# Recognition of an aromatic patch on a Mesonia DUF4442 protein

The binder covered a surface of two characters on the DUF4442 domain-containing protein from Mesonia. Helices presented exposed aromatic rings, while basic side chains lay around them, on the first helix and on neighbouring strands. The starting design was a helical minibinder of 91 residues.

Target sequence: MMLTSKKINFYTFFKLPAAWWSGVRVTTLTSKTCETYVRYSWRNQNPFKSMYFAVQAMAAELSTGALILKQLEEKELKVSMLVLGMKSKYFKKAVGKIKFSCLDGDKIGHSLLELNTKKSICTCILTANGYDEEGDLVANFEFEWTFKLK

Starting binder sequence: DELERLLEKLLRRTDASEEVQEIFAAAIEAVKNGDEEAVEEALERYEKEPDDDDDDAMIFYFALLSYANGMAEELLDKLENNPFFKRYLAN

Predicted starting complex, target first:
């Protein structure tokens, strides 16, 4: 099955119900980029009339994880993937539709090439930035991913 | 047919583009006729459309994809046992 944004949303609906019912959706998936979005709503609010930070983290993390999955499919690789850690910074209250983008496809590709040819384990820090409808940065996420050949 | 009723309800609710609505209407007819080739064609056409912000359209696609993979009863069972989905469809 060719991996597309629509197919990741199918997976989210069935296998990641926390993300789906919090409103997390994938809208773009190419070999180099992934974009997710989530709309502020009653369901994902915090007590300060903006989006709960954990919902932002889910959308951000999915943009990085989906991009890895796309790269793995294209390279026909089977690896174990795990997030070792994350860092986040918040710059503006997240209201309305927030889009999270990971643009690190080439970085992932390079790491997977090293894993397949030179190493059995590697790590890679992936960035996901969230922008609101005004084009303002609301949050920055970094996820440290580890990959291990199966 | 429970799947056909779900698909028809989602099509009536959706705010997706007219192009997507035409794809979905054709898909419903394909399901009614048991025309598996037409179902696959509808799935391929929808995959080429820009992503939308419409959950009704996405769930329509999920149901159609489940049908094409012989998983329609599993989908319907999961939806029946999901109180968020029941509330979603009640609106």
């Amino acid at each position: 099955m060719m991996l597309t944004s629509k197919k990741i949303n199918f997976y989210t609906f069935f296998k990641l119900p926390a993300a789906w019912w919090s409103g997390v959706r994938v809208t773009t998936l190419t070999s180099k980029t992934c974009e997710t979005y989530v709309r502020y709503s009653w369901r994902n609010q915090n007590p300060f009339k903006s989006m709960y930070f954990a919902v932002q983290a889910m959308a951000a993390e999915l943009s990085t994880g989906a991009l890895i999955l796309k790269q793995l499919e294209e390279k026909e690789l089977k690896v174990s993937m795990l997030v070792l850690g994350m860092k986040s910074k918040y710059f503006k209250k997240a209201v309305g539709k927030i889009k999270f983008s990971c643009l690190d496809g080439d970085k992932i590709g390079h790491s997977l090439l090293e894993l397949n040819t030179k190493k059995s384990i590697c790590t890679c820090i992936l960035t996901a930035n969230g922008y609101d409808e005004e084009g303002d940065l609301v949050a920055n996420f970094e996820f440290e991913w580890t990959f291990k050949l199966k | 047919d429970e799947l056909e009723r779900l698909l028809e309800k989602l099509l009536r609710r959706t705010d997706a583009s007219e192009e997507v609505q035409e794809i979905f209407a054709a898909a419903i007819e394909a399901v009614k006729n048991g025309d598996e080739e037409a179902v696959e064609e509808a799935l391929e056409r929808y995959e080429k459309e820009p992503d939308d912000d419409d959950d009704d359209a996405m769930i329509f696609y999920f149901a159609l994809l489940s049908y094409a993979n012989g998983m329609a009863e599993e989908l319907l069972d999961k939806l029946e046992n999901n109180p968020f989905f029941k509330r979603y469809l009640a609106n």

All structures and binding effects described here came from model predictions, not from experiments. Each candidate was built on, and compared with, the template, meaning the best design up to that point. Substitutions always refer to the binder.

## Helix 4 and the acidic loop

The first candidate carried alanine in place of Val39 and glutamate in place of Met58, and it ranked lower. Position 39 had no lasting target contact in either form. Glu58, in helix 4, kept methionine's packing against target Trp20 and Arg25 and added a salt bridge to the arginine. However, binder Glu47 and Asp51 lost their hydrogen bonds to target Thr4 and Ser5, and Ile59 left target Phe13, which may have outweighed that gain.

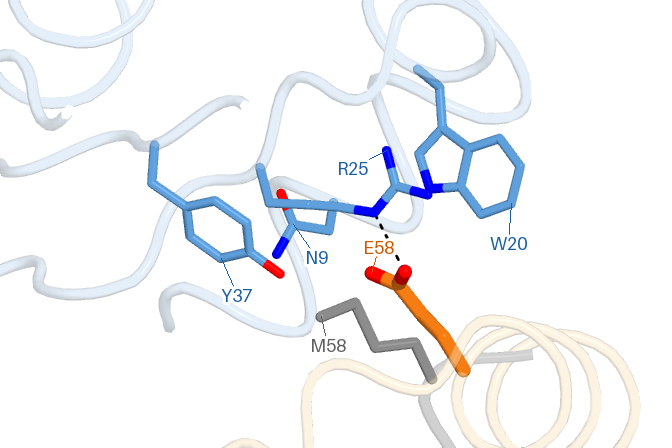
Glutamate in place of Met58 near target Trp20 and Arg25, with the old side chain gray, the new one orange and target residues blue. Dashes in these pictures mark polar contacts in a single prediction; the text counts only contacts that most of the models share.

With phenylalanine in place of Asp51, glutamate in place of Asp53 and isoleucine in place of Asp55, predicted binding was greatly reduced. No reliable complex emerged. The aspartates had paired with target Lys6, with Arg39 and Lys97, and with Arg25, respectively, so disturbing them together probably cost too much charge complementarity.

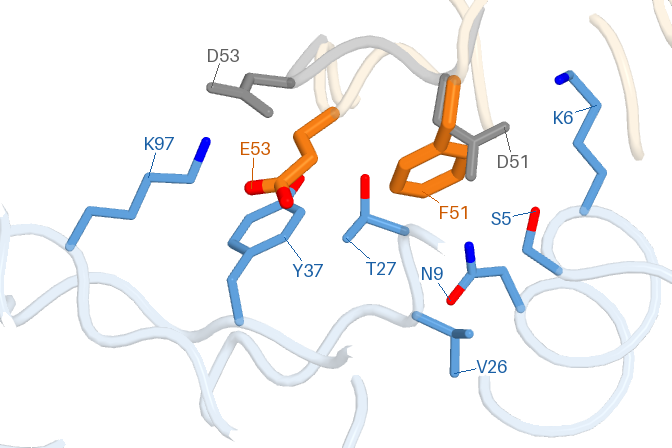
Phenylalanine in place of Asp51 and glutamate in place of Asp53, overlaid on the template's pose near target Lys6, Tyr37 and Lys97.

A candidate combining glutamate in place of Asp51, leucine in place of Phe62 and phenylalanine in place of Lys78 ranked far lower. Its placement was uncertain. Phe62 had nestled among target Asn9, Phe10, Phe13 and Trp20, a site that leucine might fill less well, but the changes opposite target Lys6 and Phe14 could also have mattered.

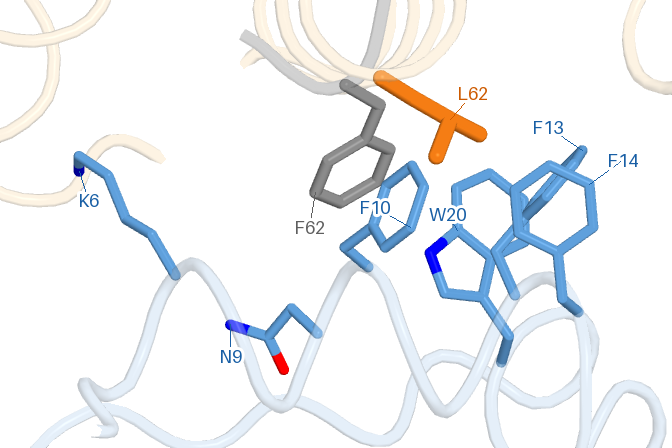
Leucine in place of Phe62 among target Asn9, Phe10, Phe13 and Trp20.

Arginine in place of Glu47, alanine in place of Asp53 and histidine in place of Phe62 gave a design predicted to bind much worse. The model could not position it with confidence. Arginine reversed the charge facing target Lys7, alanine could form no salt bridge, and histidine brought polarity to a largely aromatic site; each was a plausible liability.

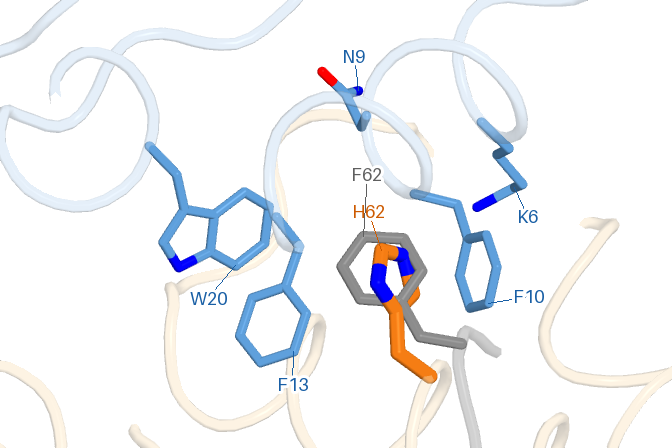
Histidine in place of Phe62 beside target Phe10, Phe13 and Trp20.

The ranking fell steeply for leucine in place of Asp51, isoleucine in place of Met58 and valine in place of Leu79. No dependable arrangement was found. Leucine could not reproduce the polar bonds to target Ser5 and Lys6, and the β-branched replacements may have reached less well toward target Trp20 and Phe13.

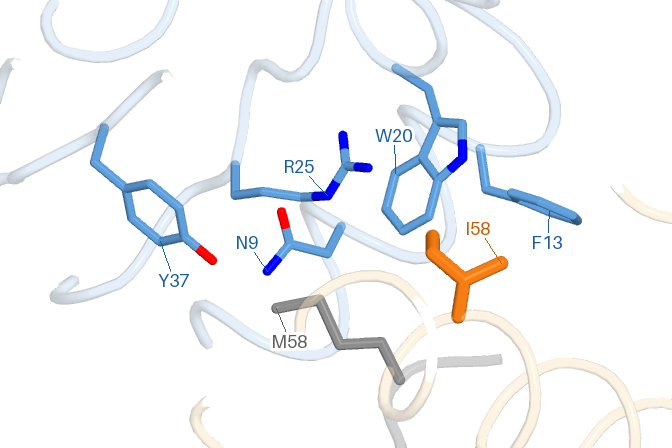
Isoleucine in place of Met58, superimposed on the template's pose beside target Trp20 and Arg25.

Glutamate in place of Met58, now with tyrosine in place of Leu75 and alanine in place of Lys78, reduced predicted binding. Glu58 formed a salt bridge with target Arg25 and a hydrogen bond with Trp20. In helix 5, Tyr75 rested on target Phe13 where leucine had met Phe14, while Ala78 still touched Phe14. As in the first candidate, binder Asp51 lost target Ser5 and Ile59 lost target Phe13, suggesting that Glu58 sat awkwardly with these neighbours.

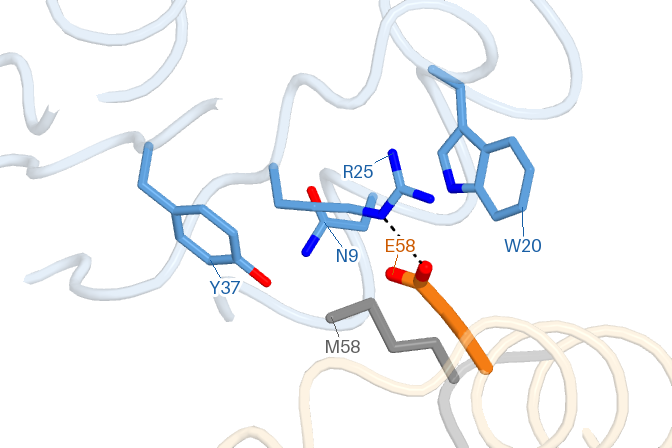
Glutamate in place of Met58 with target Asn9, Trp20, Arg25 and Tyr37.

## The edge around target Lys6 and Lys7

The next candidate had serine in place of Glu47, glutamine in place of Pro50 and arginine in place of Ile59. It ranked much lower, and its binding mode was unresolved. Serine gave up the charge that had paired with target Lys7, and arginine replaced a nonpolar contact with target Phe13 and Trp20. Pro50 had only grazed target Lys6, though it may have stiffened the loop.

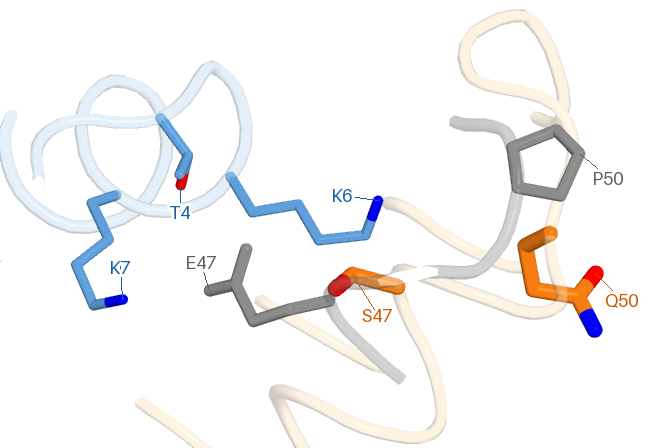
Serine in place of Glu47 and glutamine in place of Pro50, overlaid on the template's pose by target Thr4, Lys6 and Lys7.

Predicted binding dropped sharply with isoleucine in place of Glu47 and asparagine in place of Asp52. Neither could be confidently located against the target. Asp52 had merely brushed target Tyr37, so the likelier cost was at Glu47 in helix 3, whose bonds to target Thr4 and Lys7 a hydrocarbon side chain could not replace.

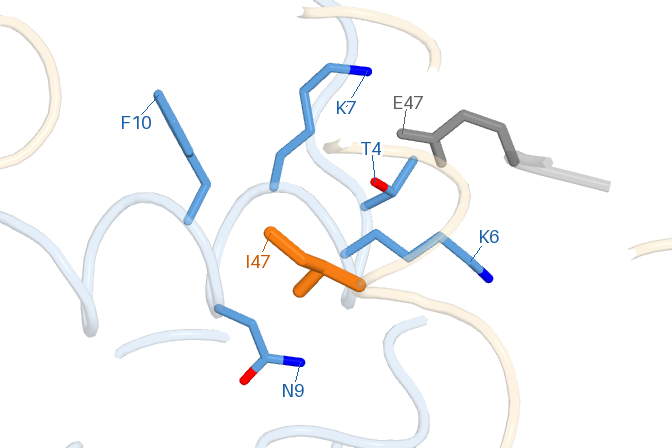
Isoleucine in place of Glu47, set on the template's pose near target Thr4, Lys6 and Lys7.

## The target's strands and Trp20

A design with aspartate in place of Glu49 and isoleucine in place of Asp53 was predicted to bind far worse. It yielded no trustworthy complex. Glu49 had bonded to target Lys6 through a backbone hydrogen bond, which aspartate could in principle retain. The loss of Asp53's salt bridges to target Arg39 and Lys97 therefore seemed the stronger explanation.

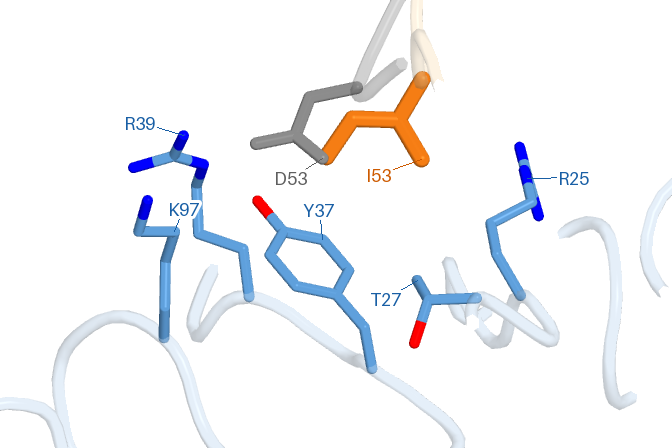
Isoleucine in place of Asp53 facing target Tyr37, Arg39 and Lys97.

Phenylalanine in place of Asp51, glutamate in place of Met58 and phenylalanine in place of Ile59 improved predicted binding, and all were carried into a new template. Phe51 exchanged polar bonds with target Ser5 and Lys6 for packing across Arg25, Thr27 and Tyr37 on the strands. Glu58 bonded to target Trp20 and Arg25, while Phe59 kept Phe13 and Trp20 and also reached Trp21.

Phe51 and Glu58 had each appeared in lower-ranked candidates, so context evidently mattered. This time Asp53 and Asp55 remained, and the neighbours that had lost contacts alongside Glu58 in both earlier cases were themselves replaced. No single substitution could be credited.

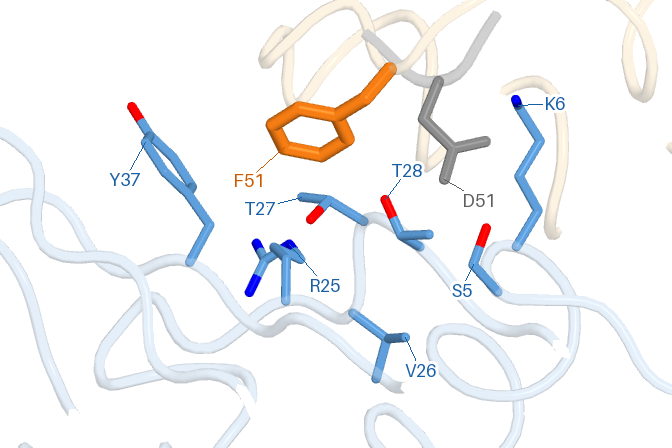
Phenylalanine in place of Asp51 with target Ser5, Lys6, Arg25, Thr27 and Tyr37.

## Helices 3 and 4

Against this template, glutamine in place of Tyr46 with valine in place of Phe59 ranked far lower. The model settled on no convincing placement. Tyr46 had lain against target Lys6 and Phe59 against the target's aromatic cluster, so removing both rings probably sacrificed too much packing surface.

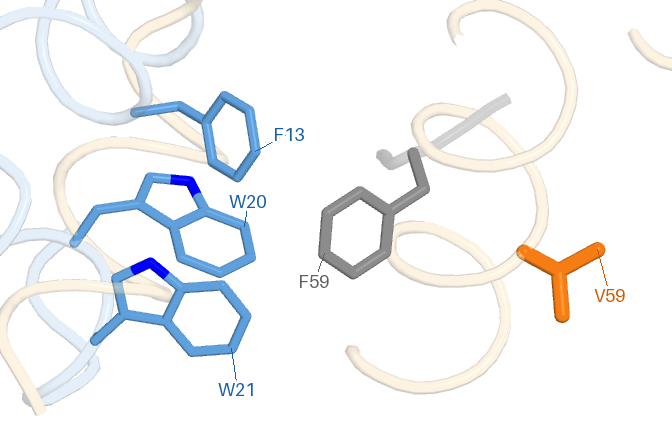
Valine in place of Phe59, overlaid on the template's pose beside target Phe13, Trp20 and Trp21.

Predicted binding was reduced by arginine in place of Tyr46 and asparagine in place of Glu49. The binder adopted a different pose, in which neither position held a persistent target contact. Both had previously engaged target Lys6, and the more positive surface may have been unwelcome beside that lysine.

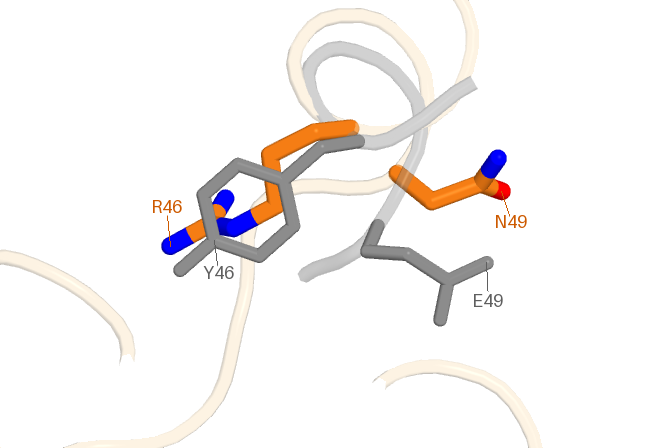
Arginine in place of Tyr46 and asparagine in place of Glu49, with the template laid onto the candidate's pose and no target residue near enough to draw.

When arginine stood in place of Glu58 and glutamine in place of Asn82, the design ranked much lower. Its docking was left in doubt. Glutamine was a modest change beside target Trp21, whereas arginine put a positive charge where glutamate had paired with target Arg25, making repulsion a reasonable suspect.

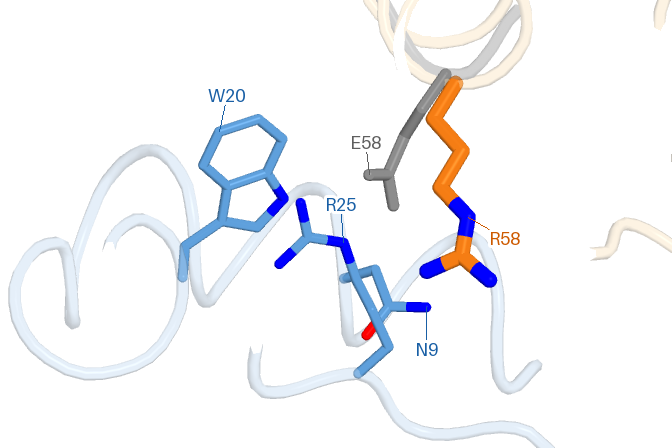
Arginine in place of Glu58, superimposed on the template's pose near target Trp20 and Arg25.

Glutamate in place of Pro50, serine in place of Tyr61 and phenylalanine in place of Asn82 greatly reduced predicted binding. No secure complex was obtained. Serine could hardly match the tyrosine's packing along target Lys6, although altered loops at positions 50 and 82 may have contributed.

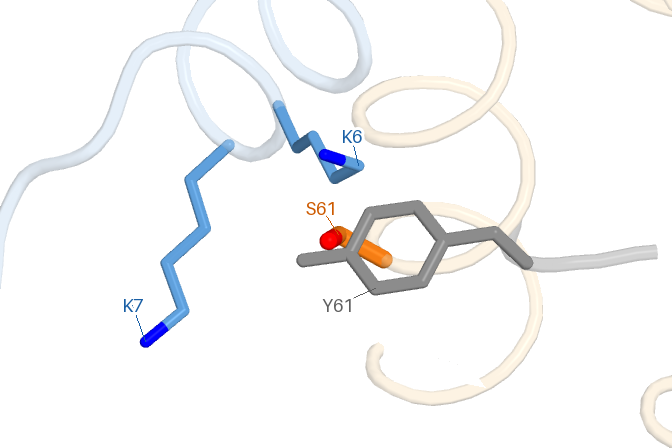
Serine in place of Tyr61, set on the template's pose by target Lys6 and Lys7.

Another candidate bore histidine in place of Phe59, glutamine in place of Tyr61 and methionine in place of Leu65, and was predicted to bind much worse. Its orientation could not be established. These helix 4 positions had covered the target's Phe13 and tryptophans, Lys6 and Phe10, respectively, and the more polar face presumably suited them less well.

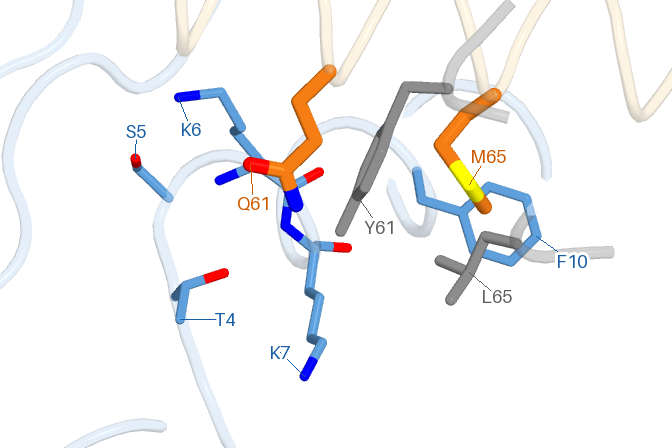
Glutamine in place of Tyr61 and methionine in place of Leu65, overlaid on the template's pose near target Lys6 and Phe10.

## The target's phenylalanines

Leucine in place of Phe62 together with glycine in place of Lys78 ranked far lower. Leu62 still met target Phe10, Phe13 and Trp20 but no longer Asn9. Gly78 lost target Phe14, and binder Phe59 slipped from target Phe13. The smaller side chains apparently left the patch less well covered, and glycine may also have loosened helix 5.

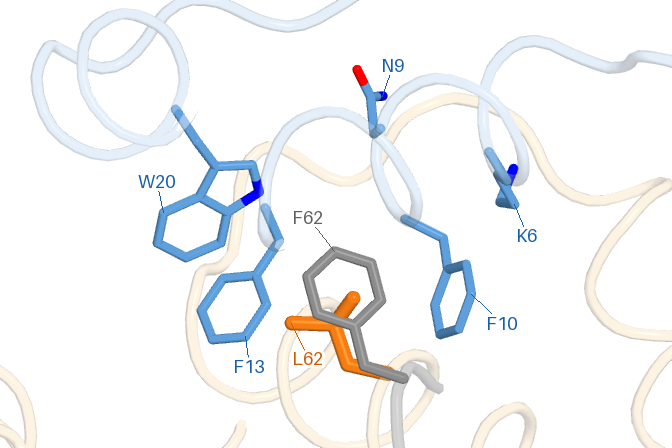
Leucine in place of Phe62 facing target Asn9, Phe10, Phe13 and Trp20.

With aspartate in place of Glu8 and phenylalanine in place of Leu75, predicted binding was improved, and this candidate became the template. Position 8, in helix 1, made no stable target contact before or after. Phe75 spanned target Phe13 and Phe14, where leucine had met only Phe14 and the earlier tyrosine only Phe13. That broader coverage was the probable benefit, although it was not tested alone and binder Phe59 lost target Trp21.

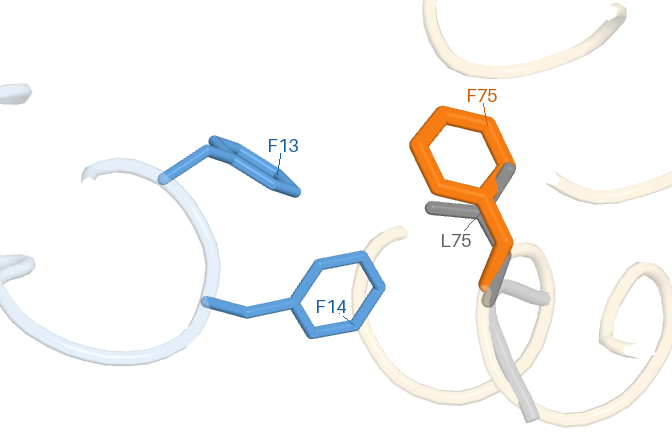
Phenylalanine in place of Leu75 beside target Phe13 and Phe14.

Alanine in place of Ser66 and lysine in place of Asp77 produced a design that ranked much lower. Ala66 packed against target Phe10, which serine had scarcely reached, and position 77 stayed without a lasting target contact. These contacts did not explain the decline.

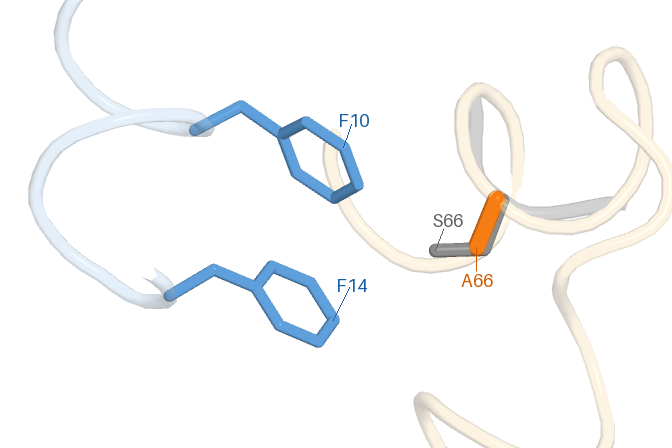
Alanine in place of Ser66 near target Phe10 and Phe14.

## The interface as a whole

The best design carried Asp8, Phe51, Glu58, Phe59 and Phe75. It ranked far higher than the starting binder, and its interface was predicted with confidence.

Final binder sequence: DELERLLDKLLRRTDASEEVQEIFAAAIEAVKNGDEEAVEEALERYEKEPFDDDDDAEFFYFALLSYANGMAEEFLDKLENNPFFKRYLAN

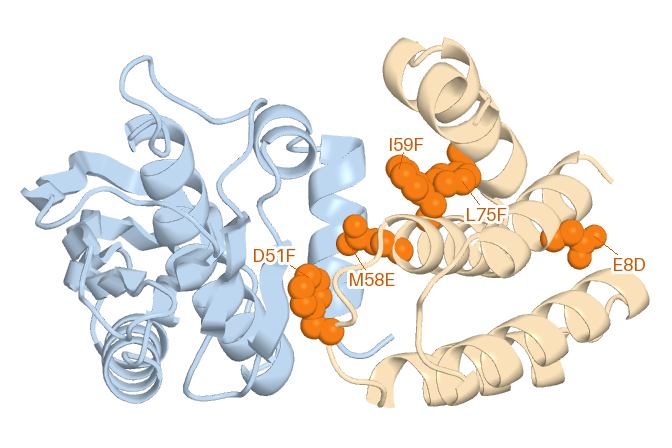
The final complex, with the target pale blue, the binder pale orange and side chains that differ from the start as orange spheres.

The predictions favored phenylalanine at binder positions 59, 62 and 75, covering target Phe10, Phe13, Phe14 and Trp20, with support from binder Leu65, Lys78 and Leu79. Binder Asn82 and Phe84 covered target Trp21. Phe51 lay on the target's strands, favored in company with Glu58 and Phe59.

Around this core, the preferred design placed binder Glu47 at target Lys7, Asp53 at target Arg39, and Asp55 and Glu58 at target Arg25. Binder Tyr46 and Tyr61 packed against target Lys6, with Glu49 adding a backbone hydrogen bond. Because substitutions always came in groups, individual roles remained inferences. On that evidence, the predictions argued against smaller or more polar replacements for the binder's interface rings, against removing the acids at 47, 53 and 55, and against positive charge opposite the target's lysines and arginines.